# Reading a minibinder interface on YcgR

The surface covered here belongs to YcgR, a bacterial flagellar brake protein. It combines a long helix, where arginines alternate with hydrophobic side chains, and a neighbouring patch of strands and loops. A three-helix minibinder of 77 residues lies across both.

Target sequence: MAVPQRKQRASLAVGRDRLPVVVEGEAQPGLWVLAVLVPCKLAADQGLAGRLEFPTARGLCALEGVVQPDGCSDGRLLFWARTTRVEQRRELARIDVMLPVVLSWRVGTAGQRTYRTTTLDLSGGGALVAAPPGLKPDQEVGICLTLGDGGPDMLLRARVVRVVDRSRVALRFEAISESQRERIIRFVLRVQREQIRRRREVLSGGG

Starting binder: MKEEAKELMKQIKKLAFKIYQFVNEENIKESKEDMKELIEDLKGLEKYFTDSEDLEYFEFFLNLLENLYEKMKKYVQ

This is the structural model for those sequences.
């Protein structure tokens, strides 16, 4: 059961807005004290439906609930979480990218195959790869991933989640360290930032 | 052009919050640089917003990002 941790950075979705918050703690069961990191004006005579989103080792998780009336006081909000917790496996960042990858897996009792290929997409939790026929769901696959970020190749263990078709296999990373996961996420975020910059440059100067 | 600018601002918003959620003591320098660059990209969109409602939201969001930038180191310590 995933819960927010004290001092954890999170986001609070309320109405059309998303507020950056830090979890200060659970004042009583189900009542979370959130420090709001920006000036906010939540003026309501009644509670506002909200969704507290926070990252965990299993992915982005959320608590549904209600922001207590009285809005933001001294930069703090009171958030009443419902007892239902929703574990969402949404990737915080996922991009379509072709990166060099070497796959390896066991064949038969003592054999092993290696196959040089590419990703088709990448996230902190897994990748879609171009792969030959023969891989099966739930099969363990070793991955050597070249991020191209100036650091060393990344060695990961993964498991086949789904054989999409004859040429594409979806992999989930297993036993990935926080450092490895963070490196992938930072790479994905950098690619996304570069895409934003390129689009802005086209918009303002491309004519 | 206004519609492309609105979509790009939406993407800047999403990315800024992703950076905020994953910043730590080891990546704070890189993360602040990324946030600073997003702020500059956002400022470059101002000219495409001509009605007052859009400009009001733009200024709100710009202020939000600038506050995040200034406080990021505080939140990883």
């Amino acid at each position: 059961m995933a819960v927010p941790q004290r001092k954890q950075r999170a986001s609070l979705a309320v109405g059309r807005d998303r507020l950056p918050v830090v979890v200060e703690g659970e004042a009583q069961p189900g009542l979370w004290v959130l420090a709001v990191l920006v000036p906010c004006k939540l003026a309501a005579d009644q509670g506002l439906a909200g969704r507290l989103e926070f990252p965990t080792a299993r992915g982005l998780c959320a608590l549904e609930g209600v922001v207590q009336p009285d809005g933001c006081s001294d930069g703090r909000l009171l958030f009443w979480a419902r007892t239902t917790r929703v574990e969402q496996r949404r990737e915080l960042a996922r991009i379509d990218v072709m990166l060099p990858v070497v796959l390896s897996w066991r064949v038969g009792t003592a054999g092993q195959r290696t196959y040089r290929t590419t990703t088709l997409d990448l996230s902190g939790g897994g990748a879609l790869v171009a792969a030959p026929p023969g891989l099966k769901p739930d099969q363990e696959v070793g991955i050597c991933l070249t991020l191209g970020d100036g650091g060393p190749d990344m060695l990961l263990r993964a498991r086949v989640v789904r054989v999409v078709d004859r040429s594409r296999v979806a992999l989930r990373f297993e036993a990935i360290s926080e450092s490895q996961r963070e490196r992938i996420i930072r790479f994905v975020l950098r690619v996304q930032r570069e895409q934003i910059r390129r689009r802005r440059e086209v918009l303002s100067g491309g004519g | 052009m206004k519609e492309e600018a609105k979509e790009l601002m939406k993407q800047i918003k999403k990315l800024a919050f992703k950076i905020y959620q994953f910043v730590n003591e080891e990546n704070i320098k890189e993360s602040k640089e990324d946030m600073k660059e997003l702020i500059e990209d956002l400022k470059g969109l101002e000219k495409y917003f001509t009605d007052s409602e859009d400009l009001e939201y733009f200024e709100f969001f710009l202020n939000l990002l600038e506050n995040l930038y200034e406080k990021m180191k505080k939140y990883v310590q």

All structures and binding effects here are computed, and none is an experimental finding. Each trial alters the baseline, the best design so far, and its swaps are kept only if predicted binding improves. Swapped residues belong to the binder, and the residues they touch belong to the target.

## Trial 1: Tyr20 to Ser, Lys47 to Gln

Tyr20, in the first helix, rests against Arg9, Pro20 and Leu37 and hydrogen-bonds to Arg9 and Val21. Lys47, in the second, grazes Ser204. Is the variant predicted to bind worse than the baseline?

Prediction: Yes, it binds worse. Ser20 only brushes Arg9, and Gln47 has no lasting partner. Losing the ring is the likelier cause, since serine cannot cover the same surface.

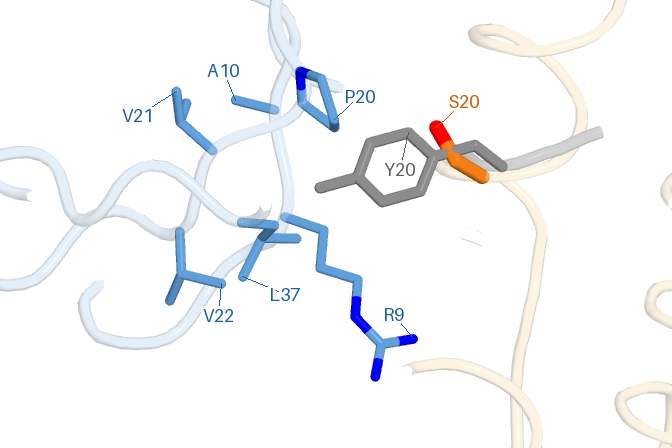
Tyr20 to Ser near target Arg9, Pro20 and Leu37, with the old side chain gray, the new one orange and target residues blue. Here and below, any dashes link polar atoms that lie close in one sampled model; the text counts only contacts that most of the models share.

## Trial 2: Lys13 to Tyr, Tyr75 to Phe

Lys13 skims Arg16 and Arg18. Tyr75, in the third helix, touches Leu37 and makes a backbone hydrogen bond with Arg9. Would one anticipate weaker binding than the baseline's?

Prediction: Yes, weaker binding is anticipated. Neither new ring holds a steady contact, and binder Tyr20 loses its hydrogen bonds. The Tyr75 hydroxyl may help position this region, though either swap could be responsible.

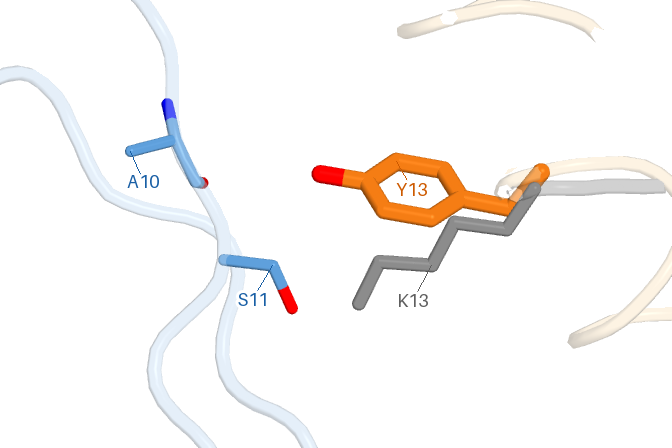
Lys13 to Tyr near target Ala10 and Ser11, with the old binder laid onto the new pose.

## Trial 3: Leu38 to Ser, Asp41 to Ile

In the second helix, Leu38 touches Ile196 and Asp41 forms a salt bridge with Arg200. Is the predicted result a gain, a loss or neutral?

Prediction: A large loss. The variant cannot be placed reliably on the target. Removing a hydrophobic contact and a charge pair together plausibly undermines its hold on the long helix.

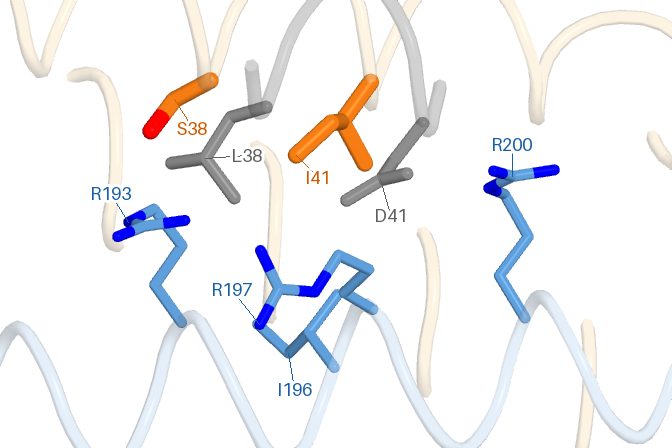
Leu38 to Ser and Asp41 to Ile, laid onto the earlier pose beside target Arg193, Ile196, Arg197 and Arg200.

## Trial 4: Gln11 to Asn, Glu37 to Pro

Gln11 touches Ile196 and hydrogen-bonds to Arg199, while Glu37 forms salt bridges with Arg193 and Arg197. Does the modelled binder fare worse than the baseline?

Prediction: Yes, far worse, and no trustworthy bound arrangement emerges. Proline is the stronger suspect, because it removes the charge and interrupts the second helix's backbone hydrogen bonding.

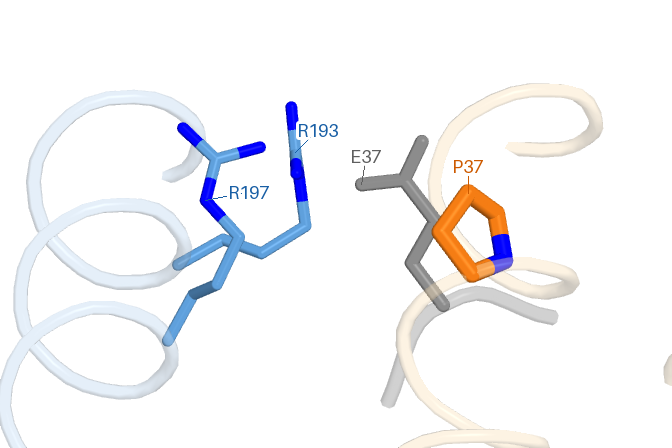
Glu37 to Pro, laid onto the earlier pose beside target Arg193 and Arg197.

## Trial 5: Leu64 to Val

Leu64, in the third helix, sits against Pro20 and Val38. Would one expect the variant to bind less well?

Prediction: No, comparable binding is expected. Val64 reaches the same partners, so a smaller hydrophobic side chain seems sufficient. The baseline keeps leucine.

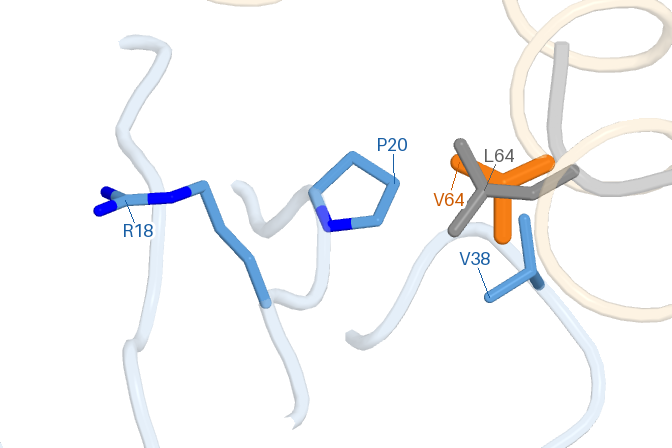
Leu64 to Val near target Arg18, Pro20 and Val38.

## Trial 6: Gln11 to Asp, Phe22 to Tyr

Gln11 lies by Ile196 and hydrogen-bonds to Arg199. Phe22, at the end of the first helix, meets Leu92 and Ile185. Would you label the predicted change gain, loss or neutral?

Prediction: Gain, and both swaps enter the baseline. Asp11 forms a salt bridge with Arg199, while Tyr22 retains the old ring's partners. Charge pairing is a reasonable explanation, but the swaps are not tested separately.

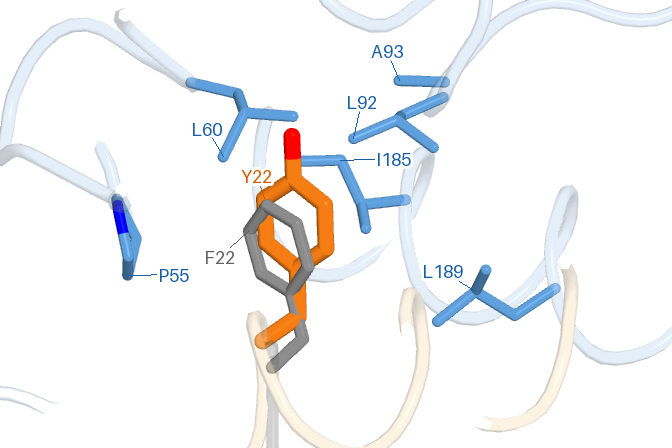
Phe22 to Tyr near target Pro55, Leu92, Ile185 and Leu189.

## Trial 7: Lys18 to Gln, Gln21 to Leu

Both sit in the first helix. Lys18 touches Leu92 and Leu189 and hydrogen-bonds to Gln192; Gln21 hydrogen-bonds to Ser11. Is this variant predicted to be a worse binder?

Prediction: No, it binds better, and both swaps stay. Gln18 meets Ala93 and Leu189. Leu21 nestles among Ala10, Ser11 and Pro55 and makes a backbone hydrogen bond with Arg9, while binder Tyr22 also reaches Pro55. Fuller hydrophobic coverage may help, as may shedding a positive charge beside an arginine-rich surface.

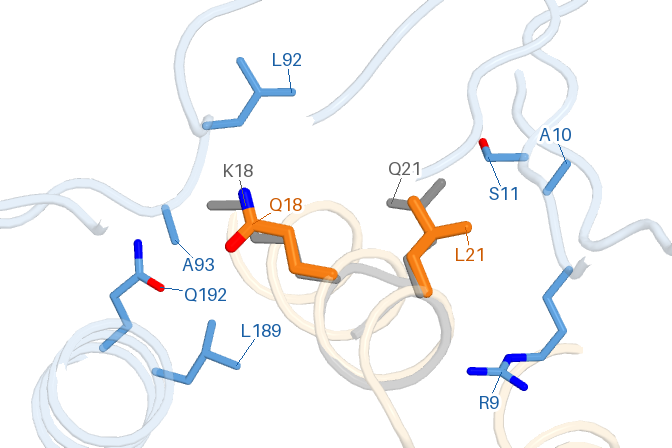
Lys18 to Gln and Gln21 to Leu near target Arg9, Ala10, Ser11, Leu92, Ala93 and Leu189.

## Trial 8: Glu7 to Asp, Ile12 to Val

Along the first helix, Glu7 grazes Arg199 and Ile12 leans on Ile196. Would one anticipate poorer binding than the baseline's?

Prediction: No, similar binding is anticipated, so neither swap is kept. Each shorter side chain preserves its chemistry and its partner, which probably explains the tolerance.

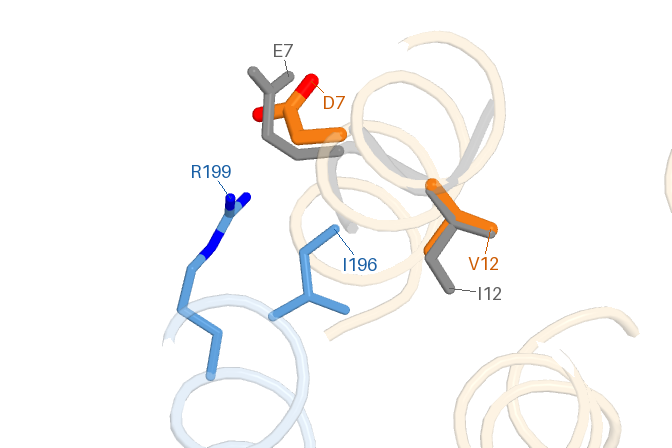
Glu7 to Asp and Ile12 to Val near target Ile196 and Arg199.

## Trial 9: Leu15 to Asn, Tyr20 to Phe

Leu15 lies against Leu189, Gln192, Arg193 and Ile196. Tyr20 covers Arg9, Pro20 and Leu37, with hydrogen bonds to Arg9 and the backbones of Ala10 and Val21. Is the computed effect a gain, a loss or neutral?

Prediction: Gain, and the baseline takes both. Asn15 hydrogen-bonds to Arg193 and the Leu189 backbone, suggesting that this site suits a small amide. Phe20 gives up the bonds to Ala10 and Val21 but keeps the other contacts, so the ring appears to matter more than the hydroxyl.

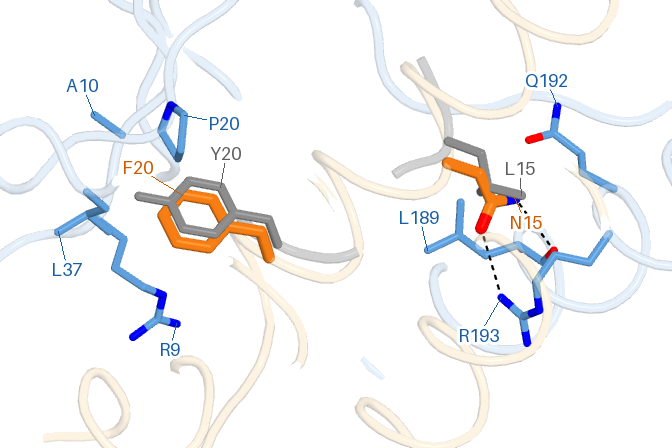
Leu15 to Asn and Tyr20 to Phe near target Arg9, Pro20, Leu37, Leu189 and Arg193.

## Trial 10: Leu8 to Glu, Phe20 to Glu

Leu8, early in the first helix, contacts Ile196, Arg199 and Arg200. Phe20 covers Arg9, Pro20 and Leu37. Is binding predicted to be worse than the baseline's?

Prediction: Yes, much worse. Glu20 gains a salt bridge with Arg9 but loses Pro20 and the backbone hydrogen bond, and Glu8 loses Arg199. Charge apparently cannot replace hydrophobic contact at one or both sites.

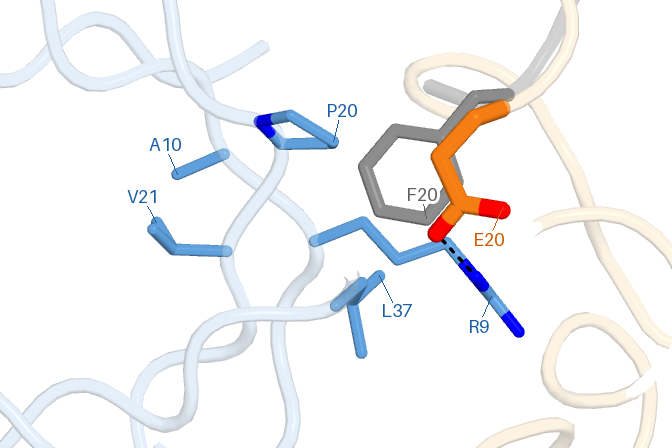
Phe20 to Glu near target Arg9, Pro20 and Leu37.

## Trial 11: Glu30 to Asp, Lys47 to Arg

In the second helix, Glu30 pairs with Arg186 and Lys47 brushes Ser204. Would one expect these swaps to weaken binding?

Prediction: No, comparable binding is expected, and the baseline stands. Asp30 keeps the salt bridge, so either acid seems adequate. Arg47 remains at the fringe.

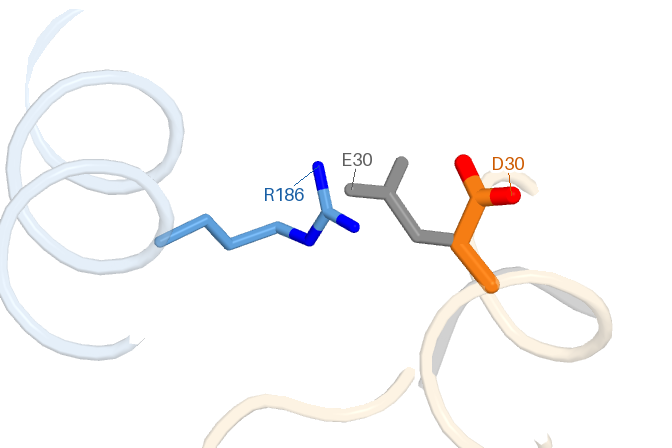
Glu30 to Asp beside target Arg186.

## Trial 12: Met1 to Ser, Asn67 to Leu

Met1, at the binder's tip, touches Leu203. Asn67, in the third helix, skims Val38. Which label fits the predicted effect: gain, loss or neutral?

Prediction: Neutral, so neither is kept. Ser1 nearly leaves Leu203, while Leu67 settles against Val38. The effects may cancel, or both may be small.

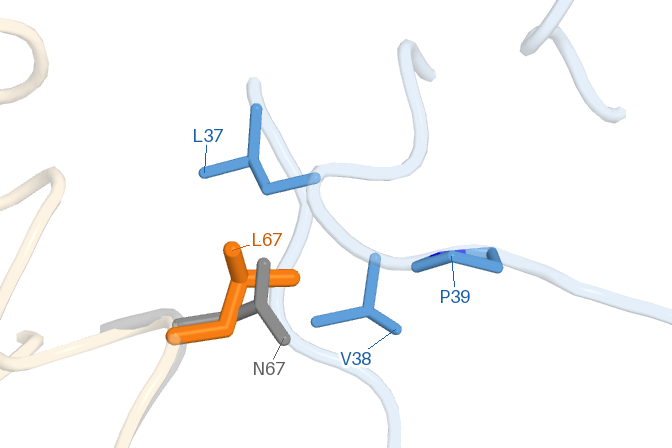
Asn67 to Leu near target Leu37, Val38 and Pro39.

## Trial 13: Leu8 to Glu, Glu37 to Gln

Leu8 contacts Ile196, Arg199 and Arg200, and Glu37 forms salt bridges with Arg193 and Arg197. Is the modelled variant a worse binder than the baseline?

Prediction: Yes, by a wide margin. Glu8 pairs with Arg200, but Gln37 only grazes its arginines and binder Asn15 loses its hydrogen bonds. Both variants carrying Glu8 suffer badly, as do both lacking Glu37. The leucine and the acid may each matter, though neither is changed alone.

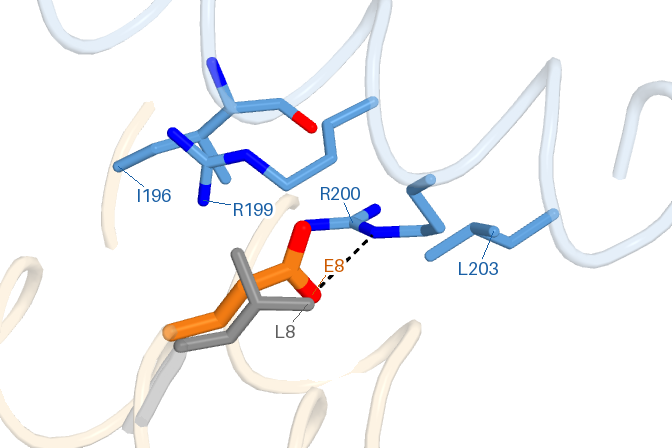
Leu8 to Glu near target Ile196, Arg199, Arg200 and Leu203.

## Trial 14: Leu21 to Ile, Tyr48 to Thr

Leu21 touches Ala10 and Pro55 and makes a backbone hydrogen bond with Arg9. Tyr48, in the second helix, rests on Leu203. Would one anticipate weaker binding?

Prediction: Yes, weaker binding is anticipated. Ile21 keeps its hydrophobic partners but loses the hydrogen bond, and Thr48 has no steady contact. Isoleucine's branching near the backbone, threonine's short reach, or both could be responsible.

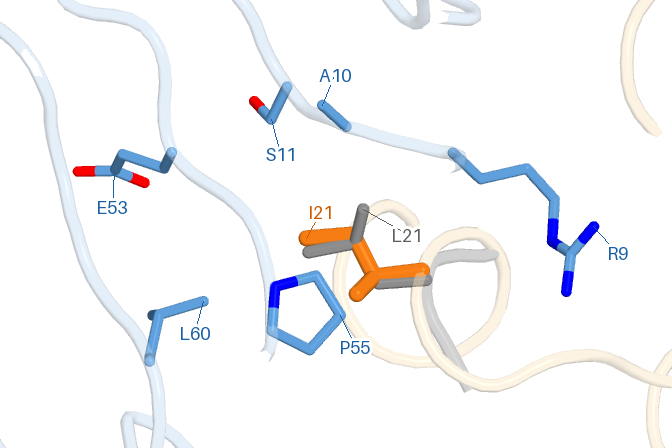
Leu21 to Ile near target Arg9, Ala10, Ser11 and Pro55.

## Trial 15: Asp34 to Gly

Asp34, in the second helix, lies against Arg193 and forms a salt bridge with it. Is the predicted outcome a gain, a loss or neutral?

Prediction: Gain, and the swap is kept. Gly34 hardly contacts Arg193, while binder Asp41 now lies against Arg200. The contacts do not readily explain the improvement, especially as glycine usually destabilizes helices.

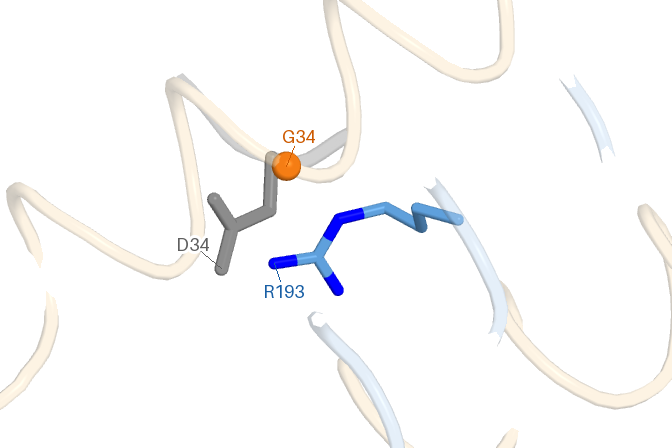
Asp34 to Gly beside target Arg193.

## What the predictions favor

The best design carries Asp11, Asn15, Gln18, Phe20, Leu21, Tyr22 and Gly34. It is predicted to bind far better than the starting binder, with a confidently modelled interface.

Final binder: MKEEAKELMKDIKKNAFQIFLYVNEENIKESKEGMKELIEDLKGLEKYFTDSEDLEYFEFFLNLLENLYEKMKKYVQ

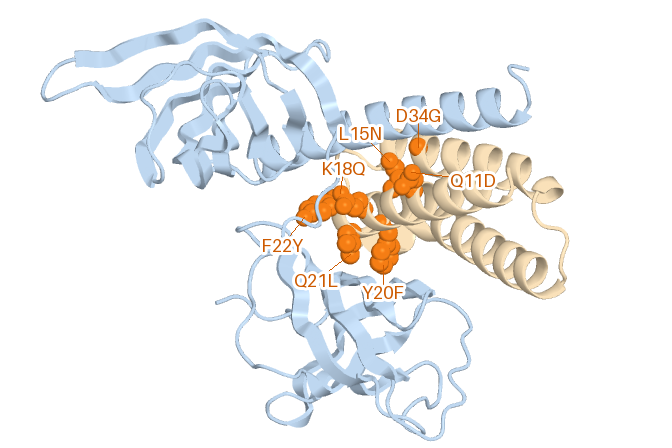
The final complex, with the target pale blue, the binder pale orange and side chains that differ from the start shown as orange spheres.

On the strands and loops, the predictions favor an aromatic ring at binder position 20, over target Arg9, Pro20 and Leu37. Leucine at 21 and tyrosine at 22 extend this coverage to target Pro55, while binder Tyr75 helps hold Arg9.

Along the target's long helix, they favor hydrophobic binder residues at 8, 12 and 38, a small amide at 15, and acids at 11, 30, 37 and 41 facing the arginines. Binder Tyr48 covers target Leu203. Shorter side chains of similar chemistry are tolerated at binder positions 7, 12, 30 and 64.

Since most swaps come in pairs, individual roles remain inferences. The predictions argue against serine or glutamate at binder position 20, glutamate at 8, proline or glutamine at 37, and replacing Leu38 and Asp41 together. They also caution against placing an acid beside every arginine: position 34 is predicted to do better with glycine.